This site on a bacterial DUF3630 family protein poses a mixed chemical problem: a nanobody must cover exposed tryptophans on a set of strands while accommodating the acidic and basic side chains around them. All structures and effects here are computed, not measured, with each outcome drawn from a comparison of predicted interfaces.

Target: MGVDHSQSIYLPMSYELVDEVLESWCSAHQLQVSTEYKGEPVRSIQIVGARHSKIQIWVDPVSPAGIVSVHLWDYHSQRKEFSGPVDDLNTLLEEAYQLATKWLDRPKGNR

Starting nanobody: QVQLVESGGGSVQAGGSLRLSCAASGNTFSLKSFGWFRQAPGKEREGVAALRRDFGFTYYADSVKGRFTVSLDNAKNTVYLQMNSLKPEDTALYYCAADPGAFPPHGGHEGLFDYWGQGTQVTVSA

Structure prediction before any mutation:
Amino acid sequence: MGVDHSQSIYLPMSYELVDEVLESWCSAHQLQVSTEYKGEPVRSIQIVGARHSKIQIWVDPVSPAGIVSVHLWDYHSQRKEFSGPVDDLNTLLEEAYQLATKWLDRPKGNR
Amino acid sequence: QVQLVESGGGSVQAGGSLRLSCAASGNTFSLKSFGWFRQAPGKEREGVAALRRDFGFTYYADSVKGRFTVSLDNAKNTVYLQMNSLKPEDTALYYCAADPGAFPPHGGHEGLFDYWGQGTQVTVSA
Repeated sequence: MGVDHSQSIYLPMSYELVDEVLESWCSAHQLQVSTEYKGEPVRSIQIVGARHSKIQIWVDPVSPAGIVSVHLWDYHSQRKEFSGPVDDLNTLLEEAYQLATKWLDRPKGNR
Repeated sequence: QVQLVESGGGSVQAGGSLRLSCAASGNTFSLKSFGWFRQAPGKEREGVAALRRDFGFTYYADSVKGRFTVSLDNAKNTVYLQMNSLKPEDTALYYCAADPGAFPPHGGHEGLFDYWGQGTQVTVSA
């Protein structure tokens, strides 16, 4: 598929504008990012709390408008989305992480 | 508010095919995620396939990958599940689900879907 460079952020499965920030941020928090699931490109992080609760953070590709979304999910029904310009990605990741740590500290019956 | 109506269920012999349809109506423009779930008697409901409208991501349960295909017709606000090479194990009540939010990379969990259809029965005889 011939893709115009003015639409490079429109490319399906493109994480080009995300990866450097995400790698640095994950390294700073001693987290590992998964980049593939069953042959499909992904950008997801699992965080396990002291009580063995789990939280997933995942990042979508950048939209054609230059917007990135960072998603937080408790593996059940609780979820939260943080979205903004891709230049704000580090801030969005940090906001998601801070909420994730609060979710991981909750008693197991509070979801 | 969104309403989902499934159709296309029925009985078929093993090896056959069926195509399920799920017509969405109401405030459908906001929906990002579409999913197909199924529940066999005595079992928990499980995710079968899912599709993200905004990026075209798809998910398939291992038991159906290669046999089932999910697709979306935006003009008709209709999501489809093409089911080929059907097996008796595919017998279940199939539900369409939809949600304004995203599903995670490893598939749609039923807790992530706000809107549900009433289900359509698929029966596959040996």

Numbering is sequential along each chain and follows no antibody scheme. In the starting design, the first baseline, CDR3 lies across target Trp58 and Trp73, while CDR2 rests on target Pro61. Binder Lys32, Arg52 and Asp62 pair with target Glu81, Asp60 and Lys38, respectively, and binder Asp99 and Asp114 with target Arg79.

## Step 1: positions 108 and 111

Swapping CDR3 glycine 108 to isoleucine and glycine 111 to lysine leaves predicted binding about level. Position 108 has no stable partner either way. Lys111 packs against and hydrogen-bonds to target His76, which the glycine only grazes, and binder His106 adds hydrogen bonds to target Tyr37 and Ser44. These additions bring no evident benefit, and the baseline stays.

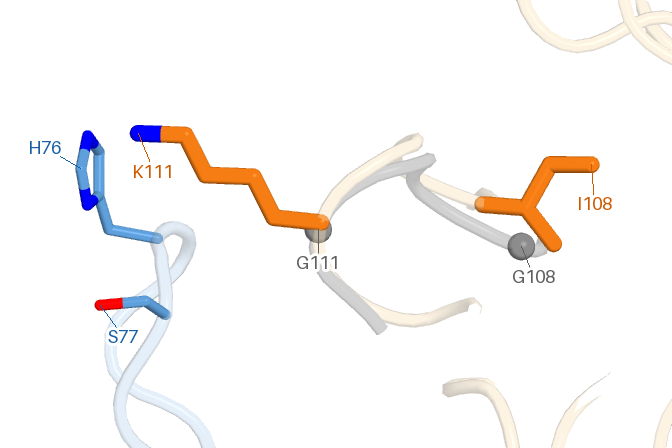
Swaps to Ile108 and Lys111, shown with target His76 and Ser77; old side chains are gray, new ones orange and target residues blue. Throughout, dashed lines are the polar contacts of just the one model drawn; only those that persist from model to model count as bonds in the text.

## Step 2: positions 55, 101 and 106

Changing phenylalanine 55 to tyrosine in CDR2, with glycine 101 to tyrosine and histidine 106 to alanine in CDR3, gives a predicted loss. Tyr55 trades packing on target Pro61 for a hydrogen bond to its backbone, and Tyr101 reaches target Arg79 and Glu81. Ala106 cannot hydrogen-bond to target Gln56. The binder also shifts, breaking its salt bridge to target Lys38, which may outweigh the new contacts. Nothing is kept.

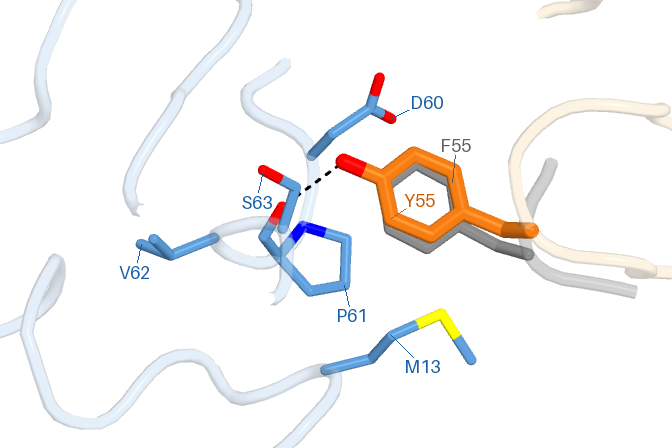
Phenylalanine 55 to tyrosine, with target Met13, Asp60 and Pro61.

## Step 3: positions 101 and 103

With glycine 101 to arginine and phenylalanine 103 to isoleucine, both in CDR3, the nanobody is expected to be a stronger binder. Arg101 packs against target Arg79, which the glycine merely brushes, and binder Ala102 gains a backbone hydrogen bond to the same residue. Arginines can stack despite their like charges, and the binder's aspartates may ease the repulsion. Position 103 stays peripheral. Both swaps enter the baseline.

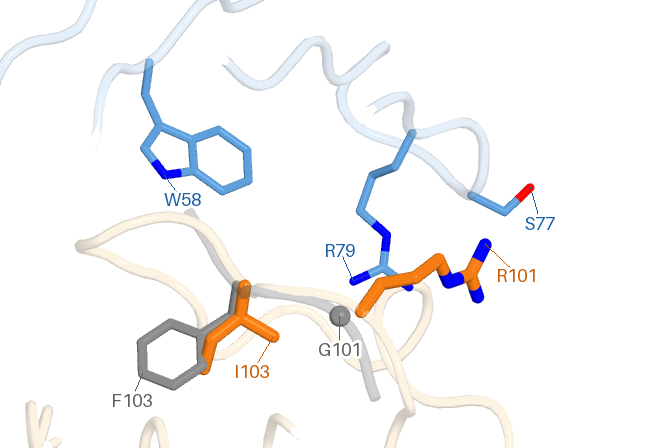
Swaps to Arg101 and Ile103, with target Trp58, Ser77 and Arg79.

## Step 4: positions 52 and 111

A large predicted loss follows arginine 52 to phenylalanine in CDR2 and glycine 111 to alanine. The complex cannot be modelled reliably. Phenylalanine has no charge to sustain the salt bridge with target Asp60, a plausible cause, though the swaps are not separated. The baseline stands.

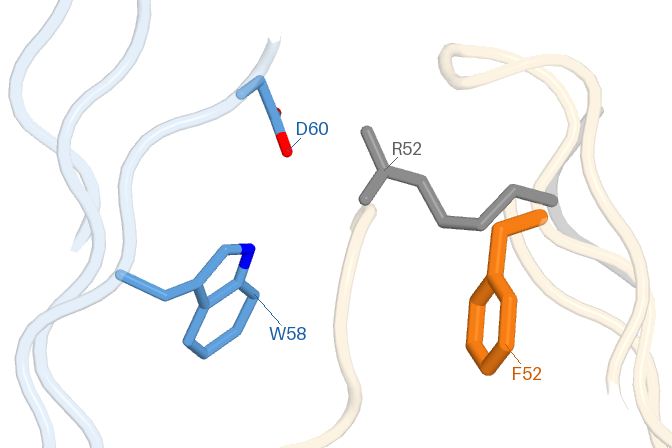
Arginine 52 to phenylalanine, overlaid on the baseline pose beside target Trp58 and Asp60.

## Step 5: positions 106, 109 and 111

Three CDR3 swaps, histidine 106 to glycine, histidine 109 to tyrosine and glycine 111 to alanine, are predicted to strengthen binding. Tyr109 takes over the packing on target Trp73, Ala111 settles against target His76 and Ser77, and binder Leu112 also reaches that serine. Gly106 gives up the hydrogen bond to target Gln56 and most contact with target Tyr37, so these appear dispensable here. All three are carried forward, and the tolerance of Ala111 points to position 52 in step 4.

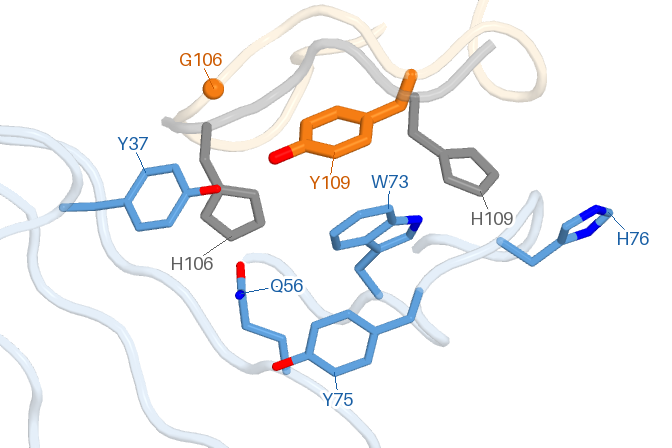
Swaps to Gly106 and Tyr109, with target Tyr37, Gln56 and Trp73.

## Step 6: positions 55 and 57

Phenylalanine 55 to valine and phenylalanine 57 to tyrosine, both in CDR2, yield what is expected to be a weaker binder. Tyr57 still meets target Pro61, but the shorter Val55 loses it, retaining only target Met13 and Asp60. Aromatic faces pack well against proline, so removing one may be the cost. Neither swap is retained.

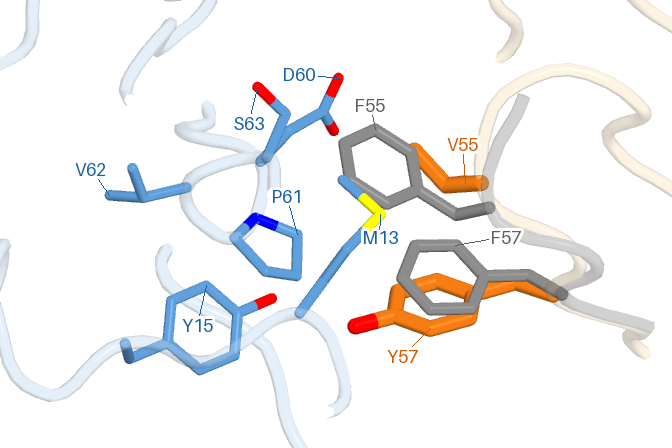
Swaps to Val55 and Tyr57, with target Met13, Asp60 and Pro61.

## Step 7: positions 57 and 109

Phenylalanine 57 to tryptophan with tyrosine 109 to phenylalanine is predicted to weaken binding sharply. Trp57 stays on target Pro61, whereas Phe109 loses steady contact with target Trp73. The tyrosine hydroxyl may help position that ring, or the bulkier tryptophan may disturb the fit. The baseline is unchanged.

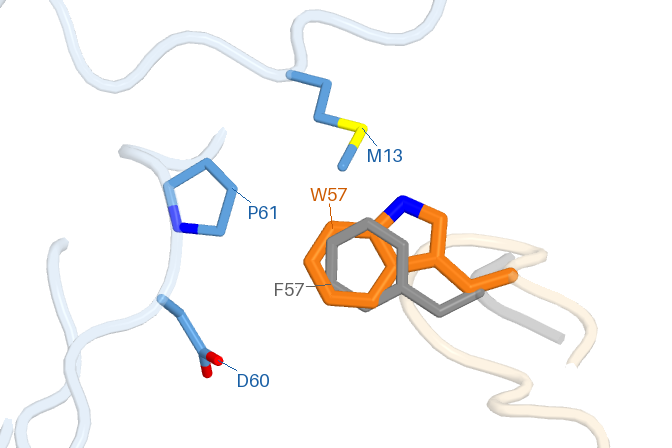
Phenylalanine 57 to tryptophan, with target Met13, Asp60 and Pro61.

## Step 8: positions 111 and 112

Taking alanine 111 to leucine and leucine 112 to serine in CDR3 brings a large predicted loss. Leu111 leaves target His76 and Ser77 for target Trp73 and Arg79, where Leu112 formerly sits. Ser112 preserves neither that packing nor the backbone hydrogen bond to target Arg79, and binder Glu110 displaces Tyr109 from the tryptophan. Relocating the leucine seems to rearrange the loop unfavorably, and the pair is dropped.

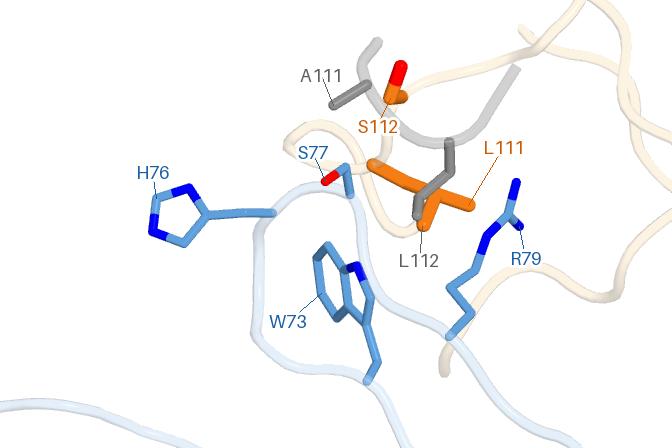
Swaps to Leu111 and Ser112, with target Trp73, His76, Ser77 and Arg79.

## Step 9: positions 55 and 109

After phenylalanine 55 to aspartate and tyrosine 109 to alanine, a far weaker binder is expected. No dependable pose emerges. The swaps remove rings from target Pro61 and Trp73 and may bring a negative charge near target Asp60; any of these could matter. Both are discarded.

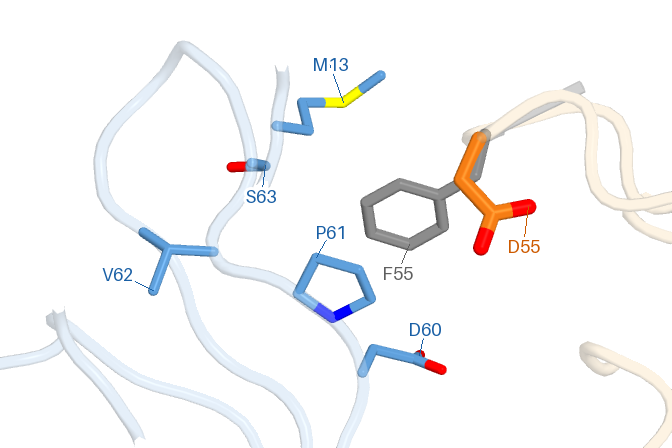
Phenylalanine 55 to aspartate, overlaid on the baseline pose beside target Met13, Asp60 and Pro61.

## Step 10: positions 104 and 105

Proline 104 to glutamate and proline 105 to valine, in CDR3, produce a steep predicted loss. The variant's placement is uncertain. In the baseline, the prolines together cover target Val42, Trp58 and Trp73, and they probably stiffen the loop too. A carboxylate is a poor match for so nonpolar a patch. The prolines remain.

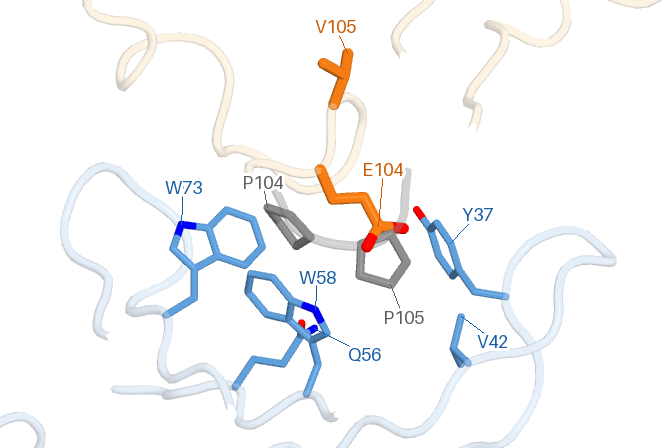
Swaps to Glu104 and Val105, overlaid on the baseline pose beside target Val42, Trp58 and Trp73.

## Step 11: positions 102 and 105

The CDR3 pair alanine 102 to tyrosine and proline 105 to methionine is predicted to weaken binding greatly. Again there is no trustworthy pose. Tyrosine may crowd the spot where the binder's backbone bonds to target Arg79, while flexible methionine may replace proline poorly on target Val42 and Trp58. Neither is adopted.

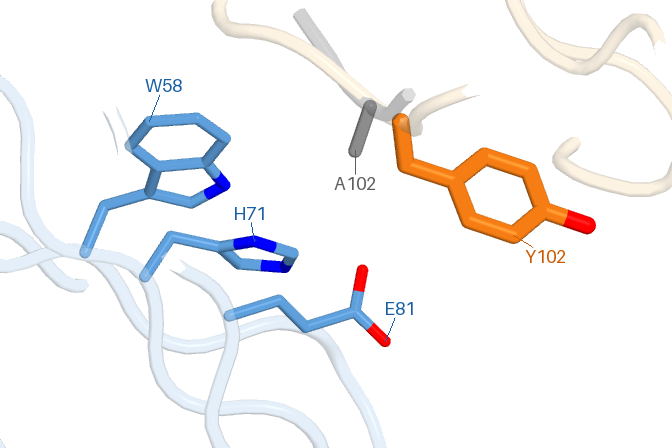
Alanine 102 to tyrosine, overlaid on the baseline pose beside target Trp58, His71 and Glu81.

## Step 12: positions 32 and 108

Lysine 32 to arginine in CDR1, with glycine 108 to isoleucine, gives a predicted gain. Arg32 keeps the salt bridge to target Glu81, Ile108 has no stable partner, and binder Leu112 slips off target Ser77. The contacts do not explain the result, although arginine can engage a carboxylate with two hydrogen bonds. Both swaps join the baseline.

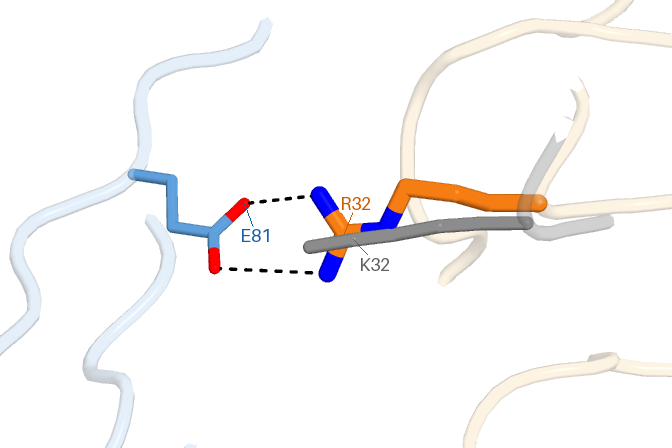
Lysine 32 to arginine, with target Glu81.

## Step 13: positions 104 and 112

Proline 104 to methionine and leucine 112 to glutamate are predicted to weaken binding. Met104 adds target Gln56 and Tyr75 to the two tryptophans. Glu112 keeps its backbone bond to target Arg79 but stops packing there and forms no salt bridge. Binder Ala102 loses its hydrogen bond, and Ala111 moves from target His76 and Ser77 to Trp73. Wider reach apparently does not repay a disturbed loop, and the baseline holds.

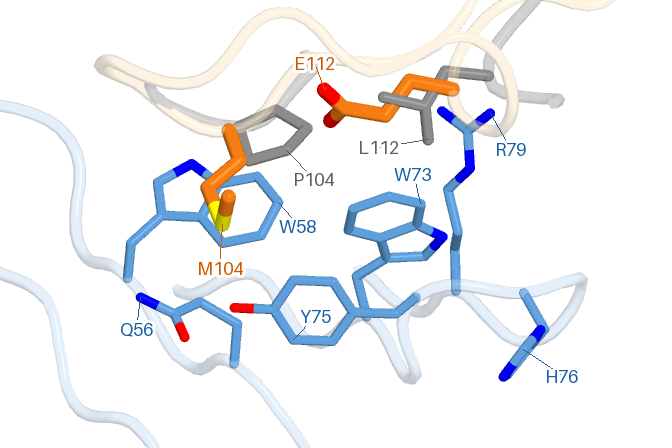
Swaps to Met104 and Glu112, with target Gln56, Trp58, Trp73, Tyr75 and Arg79.

## Step 14: positions 55 and 106

A weaker binder is expected from phenylalanine 55 to serine and glycine 106 to arginine. Ser55 abandons target Asp60 and Pro61, while Arg106 packs on target Tyr37 and Lys38, putting two positive charges close together. The pose moves, and framework Lys65 loses its hydrogen bond to the backbone of target Lys38. Lost packing and repulsion may both contribute. The swaps are set aside.

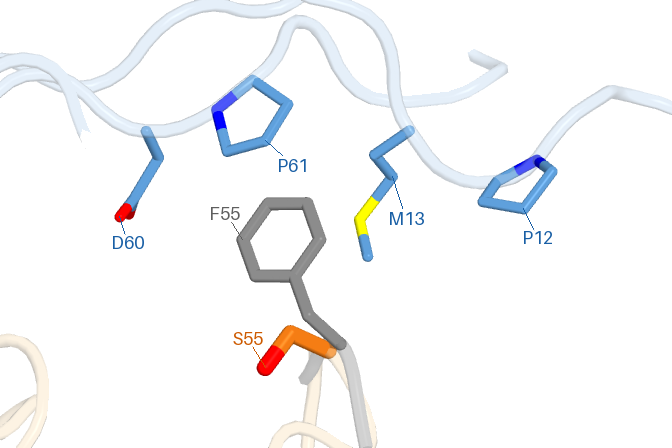
Phenylalanine 55 to serine, with target Met13, Asp60 and Pro61.

## Step 15: positions 32 and 103

Returning arginine 32 to lysine while changing isoleucine 103 to tryptophan causes a large predicted loss. The salt bridge to target Glu81 persists, and Trp103 only skims target Met1 and Trp58. Elsewhere, binder Lys65 and Ala111 lose their contacts with target Lys38 and His76, respectively, perhaps because the large ring nudges the binder. The baseline is retained.

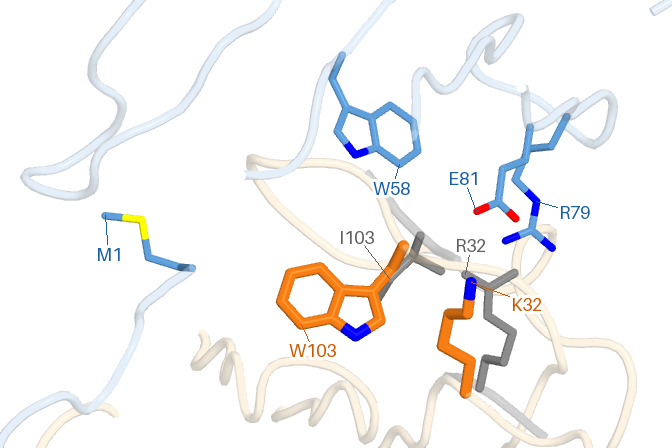
Swaps to Lys32 and Trp103, with target Met1, Trp58, Arg79 and Glu81.

## Step 16: positions 57 and 112

Combining phenylalanine 57 to tryptophan with leucine 112 to arginine is expected to make a much weaker binder. Trp57 spreads over target Met13, Asp60 and Pro61 as binder Phe55 leaves the latter two. Arg112 retains only the backbone bond to target Arg79, losing the leucine's packing there and on target Trp73. The binder shifts, reaching target Tyr37 but breaking its salt bridge to target Lys38. Either swap could be responsible, and neither is kept.

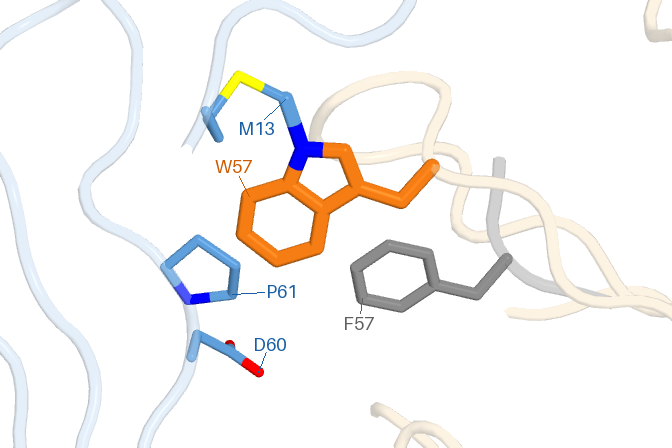
Phenylalanine 57 to tryptophan, with target Met13, Asp60 and Pro61.

## Step 17: positions 103 and 106

Isoleucine 103 to glutamate with glycine 106 to arginine results in a large predicted loss. Glu103 stays at the fringe of target Trp58. Arg106 packs on target Tyr37 and hydrogen-bonds to target Ser34 and Ser44, but binder Ala111 comes away from target His76 and Ser77, suggesting that the new contacts cost the loop its fit. The baseline stays.

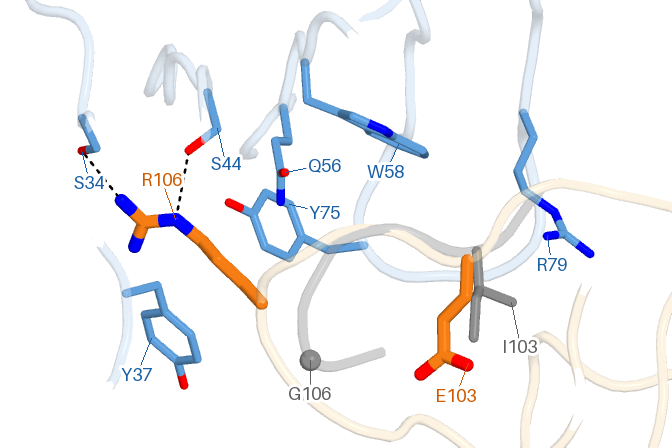
Swaps to Glu103 and Arg106, with target Ser34, Tyr37, Ser44 and Trp58.

## What the predictions favor

The best design is the baseline from step 12, which combines steps 3, 5 and 12. Its interface is modelled with confidence, and it is expected to be a far stronger binder than the start.

Final nanobody: QVQLVESGGGSVQAGGSLRLSCAASGNTFSLRSFGWFRQAPGKEREGVAALRRDFGFTYYADSVKGRFTVSLDNAKNTVYLQMNSLKPEDTALYYCAADPRAIPPGGIYEALFDYWGQGTQVTVSA

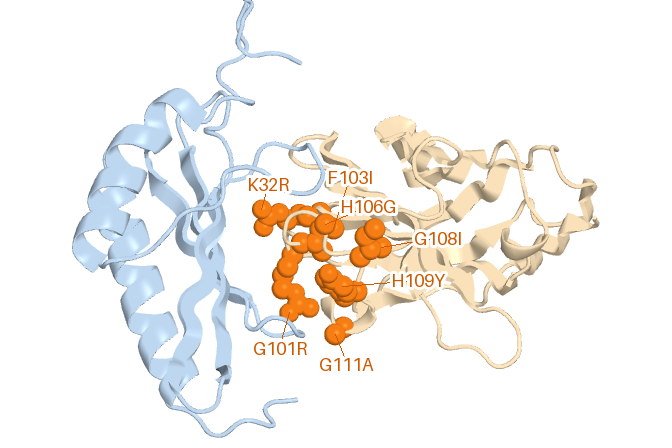
The final complex, with the target pale blue, the binder pale orange and side chains that differ from the start as orange spheres.

Because the swaps come in groups, individual preferences are inferences. The predictions favor covering target Trp58 and Trp73 with binder Pro104, Pro105, Tyr109 and Leu112, and target Pro61 with phenylalanines at 55 and 57. Around this nonpolar core, they favor arginines at 32 and 52 for target Glu81 and Asp60, and aspartates at 62 and 99 for target Lys38 and Arg79. That target arginine also takes packing from binder Arg101 and backbone hydrogen bonds from positions 102 and 112. Small side chains suit binder 106 and 111, and isoleucine suits 103.

The predictions argue against replacing the prolines, shrinking the side chain at 55, putting polar or charged residues at 112, and placing tryptophan at 57 or 103 or arginine at 106. New contacts appear to be worth little when they disturb the fit of CDR3 along target Trp73, His76 and Arg79.